# Mutating a minibinder against a DUF2262 domain-containing protein

The target is a DUF2262 domain-containing protein from Sphingomonadales.

Target sequence: MSLIGFAIDRLFPPPPTEFEHPEIGRLEQDRHRPNCYAGAVDWPVDAMHGGQVTLILHSDKPTKGRLKKAAQHFLAMRANAPRVASEAADCAGEYLYPKWRDEWFGDDEETPLEAWKAGLEIERIWVDPLGQIGIDYRFGHPFEGHYATVSGVAPDRFDYASLSI

Starting binder sequence: MSEKEQLLKEFKISNNAFANSFPEYKDFIEDFMKELEKKEDSINEEHMELIKKIMHLLRKARMLGEDLHEEIKELSEELVA

This is the structural model for those sequences.
């Protein structure tokens, strides 16, 4: 470590290795993705893992203050989780249900849109300090080999949905 | 605020978040947003749909960049260690 590197560390402390919030719990900095802080958190609607989801707080320049802002956006989402889940499912339905119907289902059996939306399970929620958000649904359902994802603006606005691997 | 005005506000936020993660695009993004704001009255529903798609892609690109950084850091640790 150089003299300049030592002085920089004293003036500009490194990003935190973890983030703890009284209402969320402990989130760990990812070893290989230093801008991401993740952990299991309670989510009361459509959660894949028995009432919990993976929360990811993302900041391009992580500080405790910026992570706290991202956490505040998540808490605003969780405060009205049924509405958030409904708006996300509507977005997924708008952009992805026609693709599922036309390409995955064929002519044999068709799940109606409302049943299709009701089957969506939330696996991960992503939030940044500016209030941008994303939701990833369970891998492989309803699209085998893919995540269905939606994104938008906290707390409950979703703009678009797509598939990802 | 109209639906169009709200969408353009959100688009500016999304672009600024991307530019913070990828500073080499900052001037391009600033110039693009200035031109888009001048042409707000010409923005129709098809354009608004494209803006939604672009915002979604910008958000995903930031997360993909984190995944890429992970792989590059793993390679660097193997070569240096």
């Amino acid at each position: 470590m150089s003299l300049i590197g030592f002085a920089i560390d004293r003036l500009f402390p490194p990003p935190p290795t973890e983030f703890e919030h009284p209402e969320i719990g402990r989130l760990e900095q990812d070893r290989h993705r230093p801008n991401c802080y993740a952990g299991a958190v309670d989510w009361p609607v459509d959660a894949m893992h028995g009432g919990q989801v993976t929360l990811i707080l993302h900041s391009d320049k992580p500080t405790k203050g910026r992570l706290k802002k991202a956490a505040q956006h998540f808490l605003a989402m969780r405060a009205n989780a049924p509405r958030v889940a409904s708006e996300a499912a509507d977005c997924a339905g708008e952009y992805l249900y026609p693709k599922w119907r036309d390409e995955w289902f064929g002519d044999d059996e068709e799940t109606p849109l409302e049943a299709w939306k009701a089957g969506l399970e939330i696996e991960r929620i992503w939030v940044d300090p500016l209030g941008q958000i994303g939701i990833d649904y369970r891998f492989g359902h309803p699209f085998e080999g893919h995540y269905a994802t939606v994104s938008g603006v906290a707390p409950d606005r979703f703009d678009y949905a797509s598939l990802s691997i | 605020m109209s639906e169009k005005e709200q969408l353009l506000k959100e688009f500016k936020i999304s672009n600024n978040a991307f530019a913070n993660s990828f500073p080499e695009y900052k001037d391009f993004i600033e110039d693009f947003m200035k031109e888009l704001e001048k042409k707000e009255d010409s923005i129709n529903e098809e354009h608004m749909e494209l803006i939604k798609k672009i915002m979604h892609l910008l958000r995903k690109a930031r997360m993909l960049g984190e995944d890429l950084h992970e792989e590059i850091k793993e390679l660097s640790e193997e070569l240096v260690a």

Every structure and binding effect described here is computed rather than measured.

## H56N + R59K + K60T + K73M

On binder helix 3, H56 hydrogen-bonds to target S151 and S162, R59 forms a salt bridge with target D159, and K60 bonds to target S162. Binder K73 rests against target H32.

For this mutant, predicted binding is much lower, and the starting design is kept. No reliable bound structure emerges. Shortening three neighboring side chains may break up their hydrogen bonds to the target's strands.

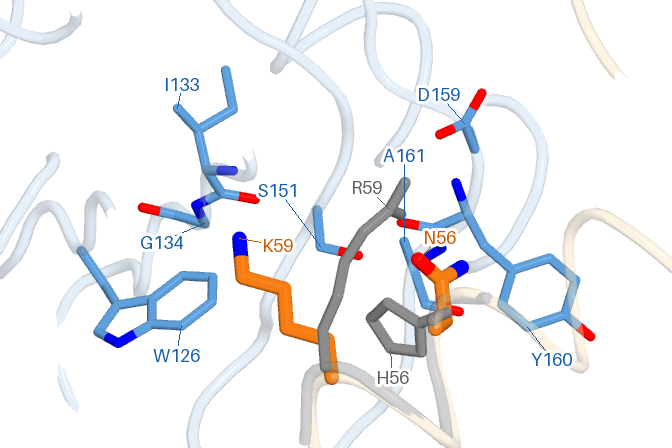
R59K and H56N are overlaid on the earlier pose, with old side chains gray, new ones orange, and target residues, including S151 and D159, blue. Each close-up shows one of several predicted models, with close polar atoms joined by dashes; the text counts only contacts that most of the models share.

## R59H + K60S + M63G + K73I

Binder R59 and M63 both lie against target W126, while K60 and K73 reach target S162 and H32, respectively.

Predicted affinity goes down sharply, and the mutant is dropped. Its placement is uncertain, but glycine removes a packing side chain and tends to destabilize helices, which may contribute.

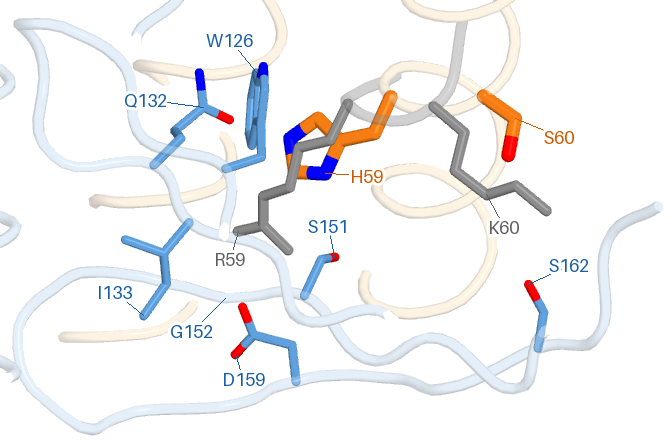
R59H and K60S are superimposed on the earlier pose near target W126, S151 and S162.

## S14L + A17R + H69V + E70H

Binder S14 hydrogen-bonds to target Q132, which binder A17 only grazes. On binder helix 4, H69 touches target P34 and E70 pairs with target R33.

By prediction, these mutations likely diminish binding, so none is kept. Lost polar contacts could be responsible, though no dependable complex is available to show it.

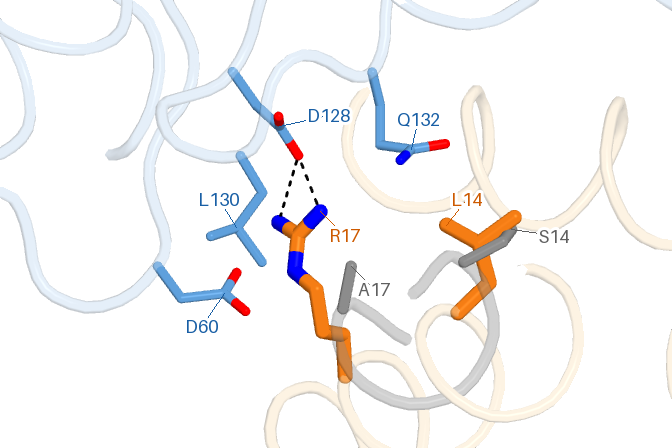
A17R and S14L appear with target D60, D128, L130 and Q132.

## S21N + H56N + H69D + E74D

Binder H56 nestles among target T149, V150 and Y160, and binder H69 meets target P34. Binder S21 and E74 make only glancing contact.

With these mutations, the complex is expected to form far less readily, and the starting design stands. The bound arrangement is unresolved. Asparagine can hydrogen-bond, but it may be a poor substitute for the histidine ring's packing surface.

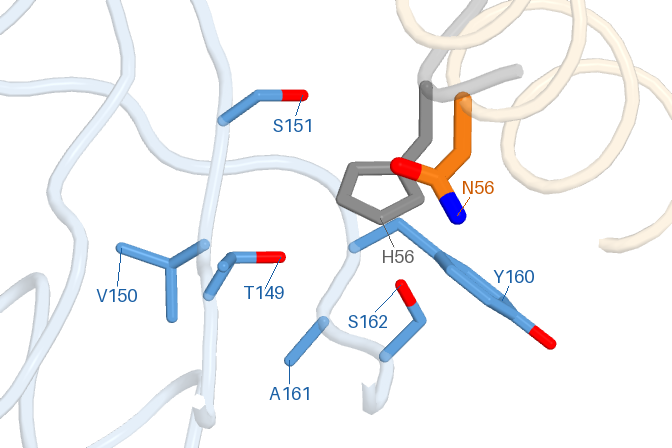
H56N is laid over the earlier pose among target T149, S151, Y160 and S162.

## K53W

Binder K53, on helix 3, leans against target Y160.

Once K53W is introduced, the design becomes a much weaker binder in the prediction, and the mutation is discarded. No convincing docking remains to explain why. A flexible lysine may fit alongside the tyrosine where a rigid, bulky indole cannot.

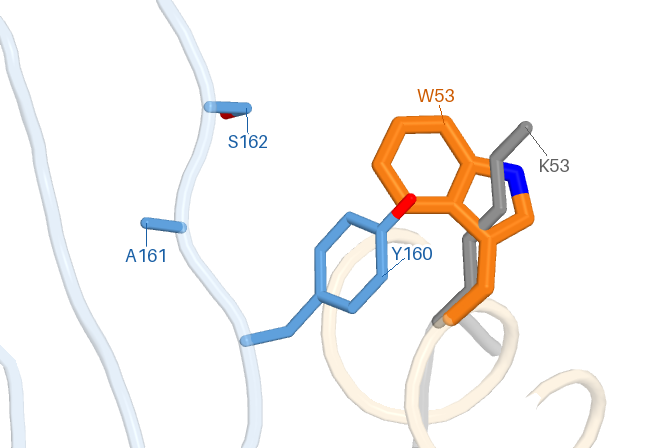
K53W is placed on the earlier pose beside target Y160, A161 and S162.

## S14D + R59Q + R62I + E70R

Binder S14 bonds to target Q132. Binder R59, R62 and E70 form salt bridges with target D159, D128 and R33, respectively.

For this combination, computed binding is far lower, so it is set aside. The geometry is uncertain, but charge offers a plausible reason: acidic target residues lose their partners, and an arginine arrives where it could repel target R33.

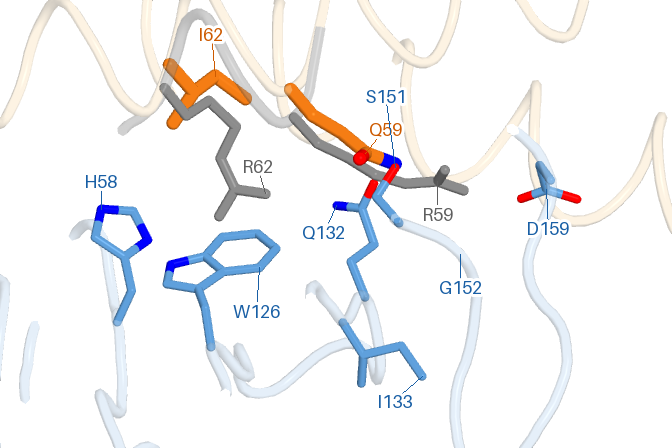
R59Q and R62I are overlaid on the earlier pose near target H58, W126 and D159.

## K52V + R59Y + E70Y + E77D

Binder K52 and R59 both contact target D159, while binder E70 and E77 pair with R33 and R31 in a target loop.

Predicted affinity falls steeply, leaving the starting design in place. With several charged contacts altered together and no trustworthy complex, the loss cannot be assigned to any one mutation.

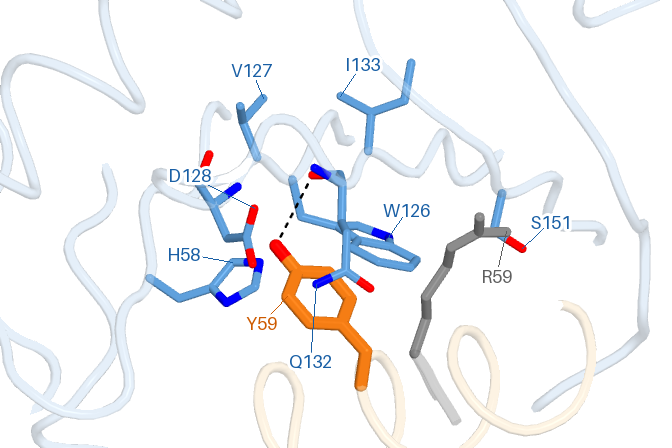
R59Y is shown with target W126, Q132 and S151.

## R59N + E74S

Besides its salt bridge, binder R59 lies on target W126 and hydrogen-bonds to target Q132 and S151. Binder E74 just brushes target H32.

The prediction is that this pair likely weakens binding, and it is not retained. The mutant cannot be placed reliably, but asparagine may be too small to cover the surface that arginine spans.

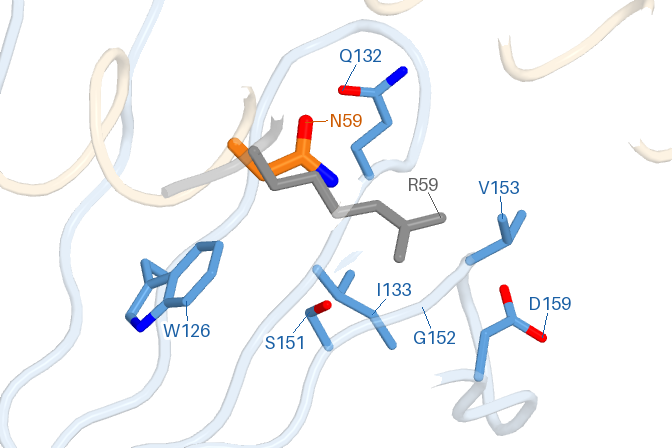
R59N is shown near target W126, Q132, S151 and D159.

## E10R + S21Q

On binder helix 1, E10 touches target V153 and pairs with target R157, but also sits near the like-charged target D159. Binder S21 scarcely reaches target H58 and D60.

With E10R + S21Q, the complex is predicted to form much more readily, making this the best design so far. Binder R10 keeps the V153 contact and takes over the salt bridge to target D159 from binder R59, despite lying near target R157. The longer binder Q21 settles against target D60. Turning repulsion into attraction and adding reach may both help.

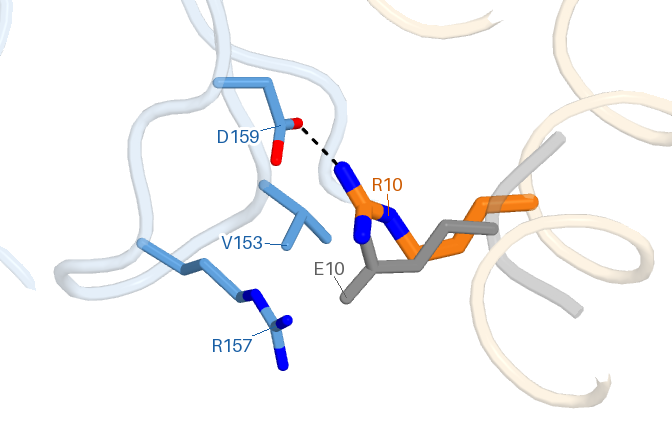
E10R appears with target V153, R157 and D159.

## H56S + M63W

Binder H56 fits against target T149, S151 and Y160 through S162. Binder M63 contacts target C36, H58 and W126.

Once both mutations are made, modelled binding becomes much weaker, and neither is kept. Binder S56 still reaches target S151 and Y160 but loses the ring's other contacts, including the bond to S162. Binder W63 leaves target H58 for target R33, I56 and R124. Serine may underfill one site while tryptophan overfills the other.

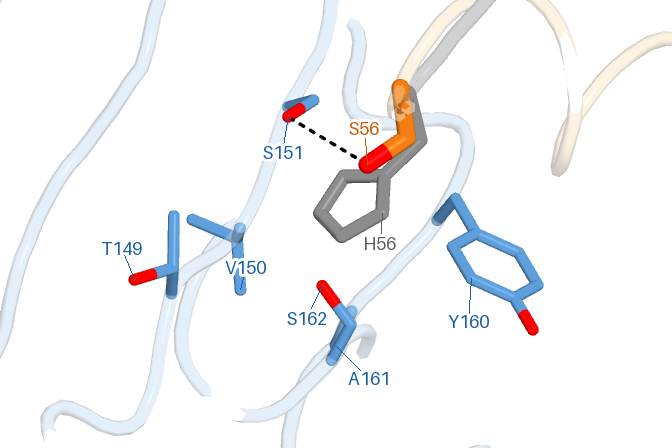
H56S is shown among target T149, S151, Y160 and S162.

## R10K + E70M

Binder R10 contacts target V153 and D159, and binder E70 lies along target H32 and R33.

For R10K + E70M, predicted binding is lower, so R10 and E70 stay. Lysine preserves both packing and salt bridge, and methionine remains against the same target loop residues. The contacts do not explain the decline.

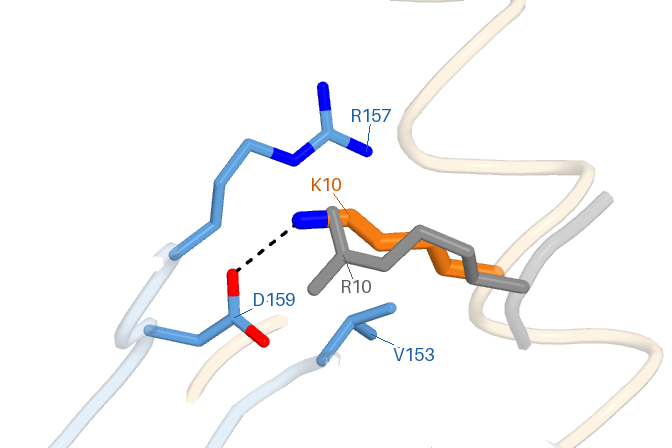
R10K is drawn beside target V153, R157 and D159.

## K60H

Binder K60 hydrogen-bonds to target S162 and S164.

Predicted affinity stays about the same, and lysine is retained. Histidine gives up those bonds and rests on target T149. The new packing may offset the loss, or the original bonds may be worth little.

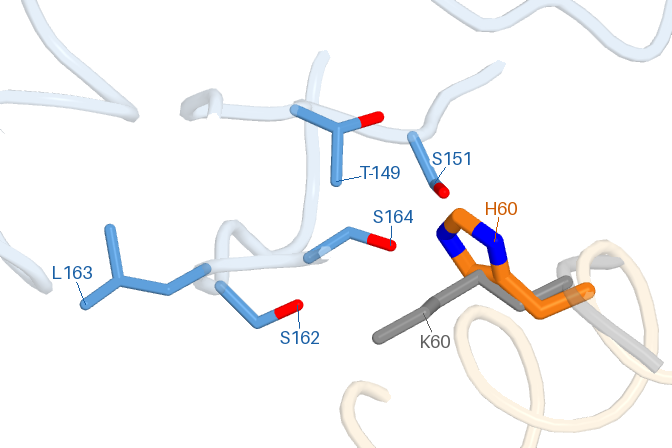
K60H appears with target T149, S162 and S164.

## L36V

Binder L36 sits on helix 2 and has no lasting contact with the target.

By prediction, L36V likely enhances binding greatly, and it joins E10R + S21Q in the best design so far. Valine makes no steady target contact either, but binder R59 regains its salt bridge to target D159 while binder H56 loses some packing. The effect is presumably indirect, perhaps because a smaller side chain adjusts how the helices sit together.

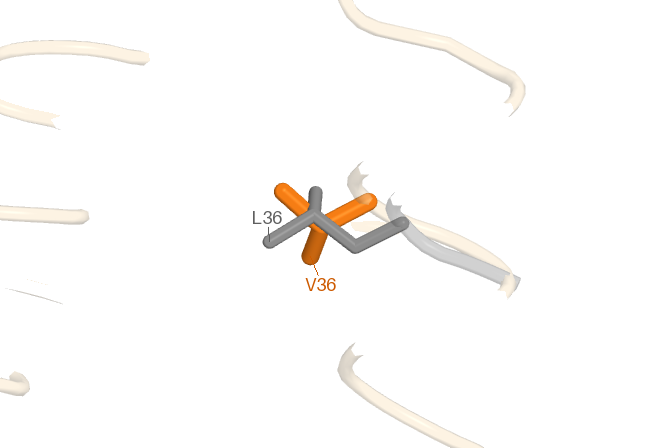
L36V is shown with no target residue near enough to draw.

## M63Y

Binder M63 now lies across target H58, W126, V127, D128 and Q132.

With M63Y, the complex is expected to form far less readily, so methionine stays. Tyrosine touches only target I56 and W126, and neighboring binder L64 loses its contacts with target R33 and W126. As tryptophan also shifted away from target H58, this site probably suits a flexible chain better than a large ring.

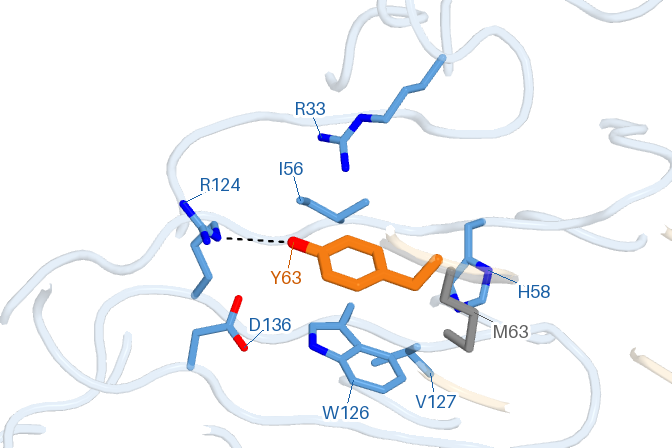
M63Y is shown with target R33, I56, H58 and W126.

## A17Y + K52M

Binder A17 skims target L130 and Q132, while binder K52 rests on target D159 and Y160.

Once this pair is introduced, the design is predicted to be a weaker binder, and it is passed over. Binder Y17 gains a hydrogen bond to target D60 and packing with target L130, but binder M52 keeps only target D159. Losing a positive charge beside that aspartate, along with contacts elsewhere, may outweigh the gains.

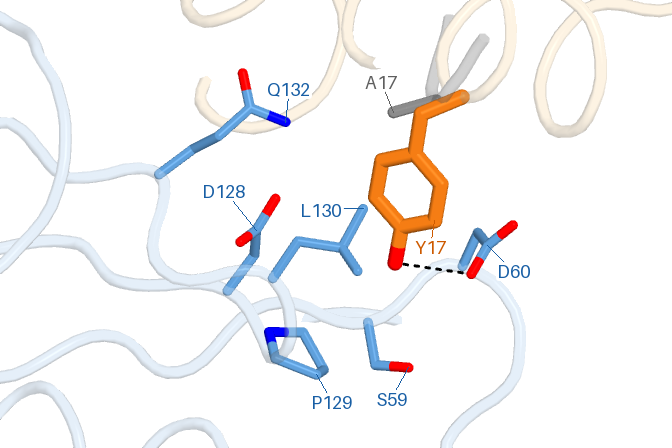
A17Y appears with target D60, L130 and Q132.

## E3W + K53A + H56W + G65Q

Binder E3 pairs with target R157, binder K53 and H56 both touch target Y160, and G65, in a binder loop, grazes target R33.

For this mutant, computed binding is much lower, and nothing is carried forward. No clear complex results. Tryptophan may be too large for the histidine site, though the other mutations could also contribute.

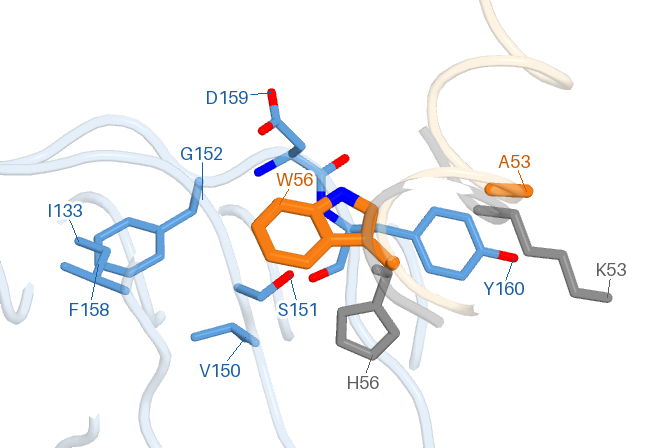
H56W and K53A are superimposed on the earlier pose near target V150, S151 and Y160.

## H56N + R59T

Binder H56 and R59 both hydrogen-bond to target S151 and cover the surrounding strands.

Predicted affinity drops heavily, and the best design so far is unchanged. The binding mode is uncertain, but two short side chains probably leave much of this surface uncovered.

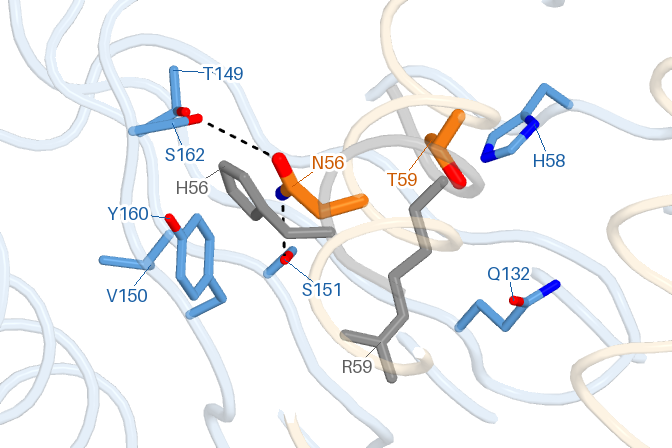
H56N and R59T are drawn with target T149, S151, Y160 and S162.

## S2T + N20R + R59Y + L64K

Binder S2 has no persistent target contact, and N20 hardly reaches target D60. Binder R59 engages target W126, S151 and D159. Binder L64 touches target W126 and bonds through its backbone to target R33.

The prediction is that these mutations likely enhance binding, and all are kept. Binder R20 forms a salt bridge with target D60, and binder Y59 spreads over target W126, Q132, G134 and S151. Binder K64 stays against target W126 while pairing with target D136 and hydrogen-bonding to target Y147 and T149. Binder T2 gains no steady contact.

Lysine plausibly suits position 64 because its hydrocarbon stem packs while its charged tip reaches polar partners. R59Y also appeared in a mutant that fared badly, so tyrosine is tolerated in this setting, but its own contribution is unknown.

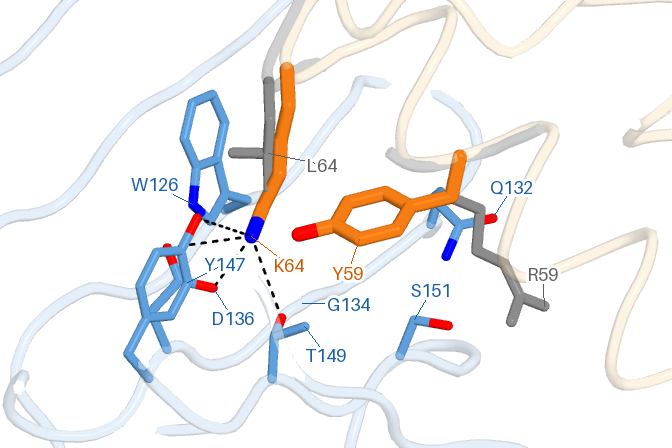
R59Y and L64K appear with target W126, Q132, D136, Y147 and T149.

## E10R + S21Q + L36V + S2T + N20R + R59Y + L64K

The best design overall carries these seven mutations and is predicted to bind far better than the start, with a confidently modelled interface.

Final sequence: MTEKEQLLKRFKISNNAFARQFPEYKDFIEDFMKEVEKKEDSINEEHMELIKKIMHLLYKARMKGEDLHEEIKELSEELVA

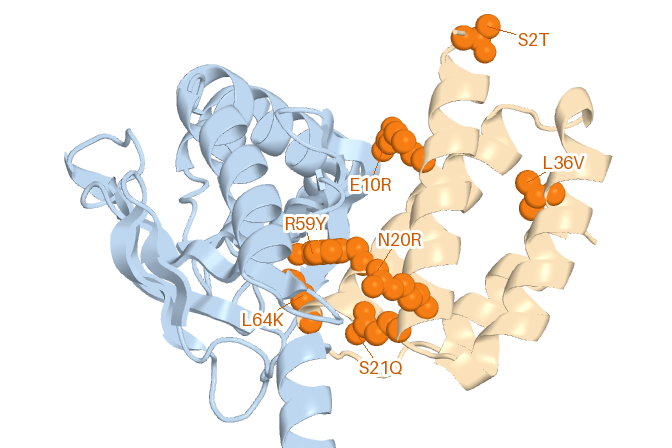
The final complex has the target in pale blue and the binder in pale orange, with side chains that differ from the start as orange spheres.

## What the target wants from a binder

The predictions favor binder helix 3 lying across the target's strands. That helix does best with histidine at 56 for packing and hydrogen bonds, a large side chain such as arginine or tyrosine at 59, and flexible methionine at 63 against target H58 and W126. Position 60 accepts lysine or histidine.

Around this core, the favored designs meet acidic residues with positive charge: binder R10, R20, R62 and K64 pair with target D159, D60, D128 and D136, respectively, although none was tested alone. Binder Q21 adds packing on target D60, and valine at binder position 36 appears to help indirectly.

The predictions argue most directly against tryptophan at binder position 53 and tyrosine at 63. Every mutant that replaces H56, or puts a small residue at 59, also fares worse, though always alongside other mutations.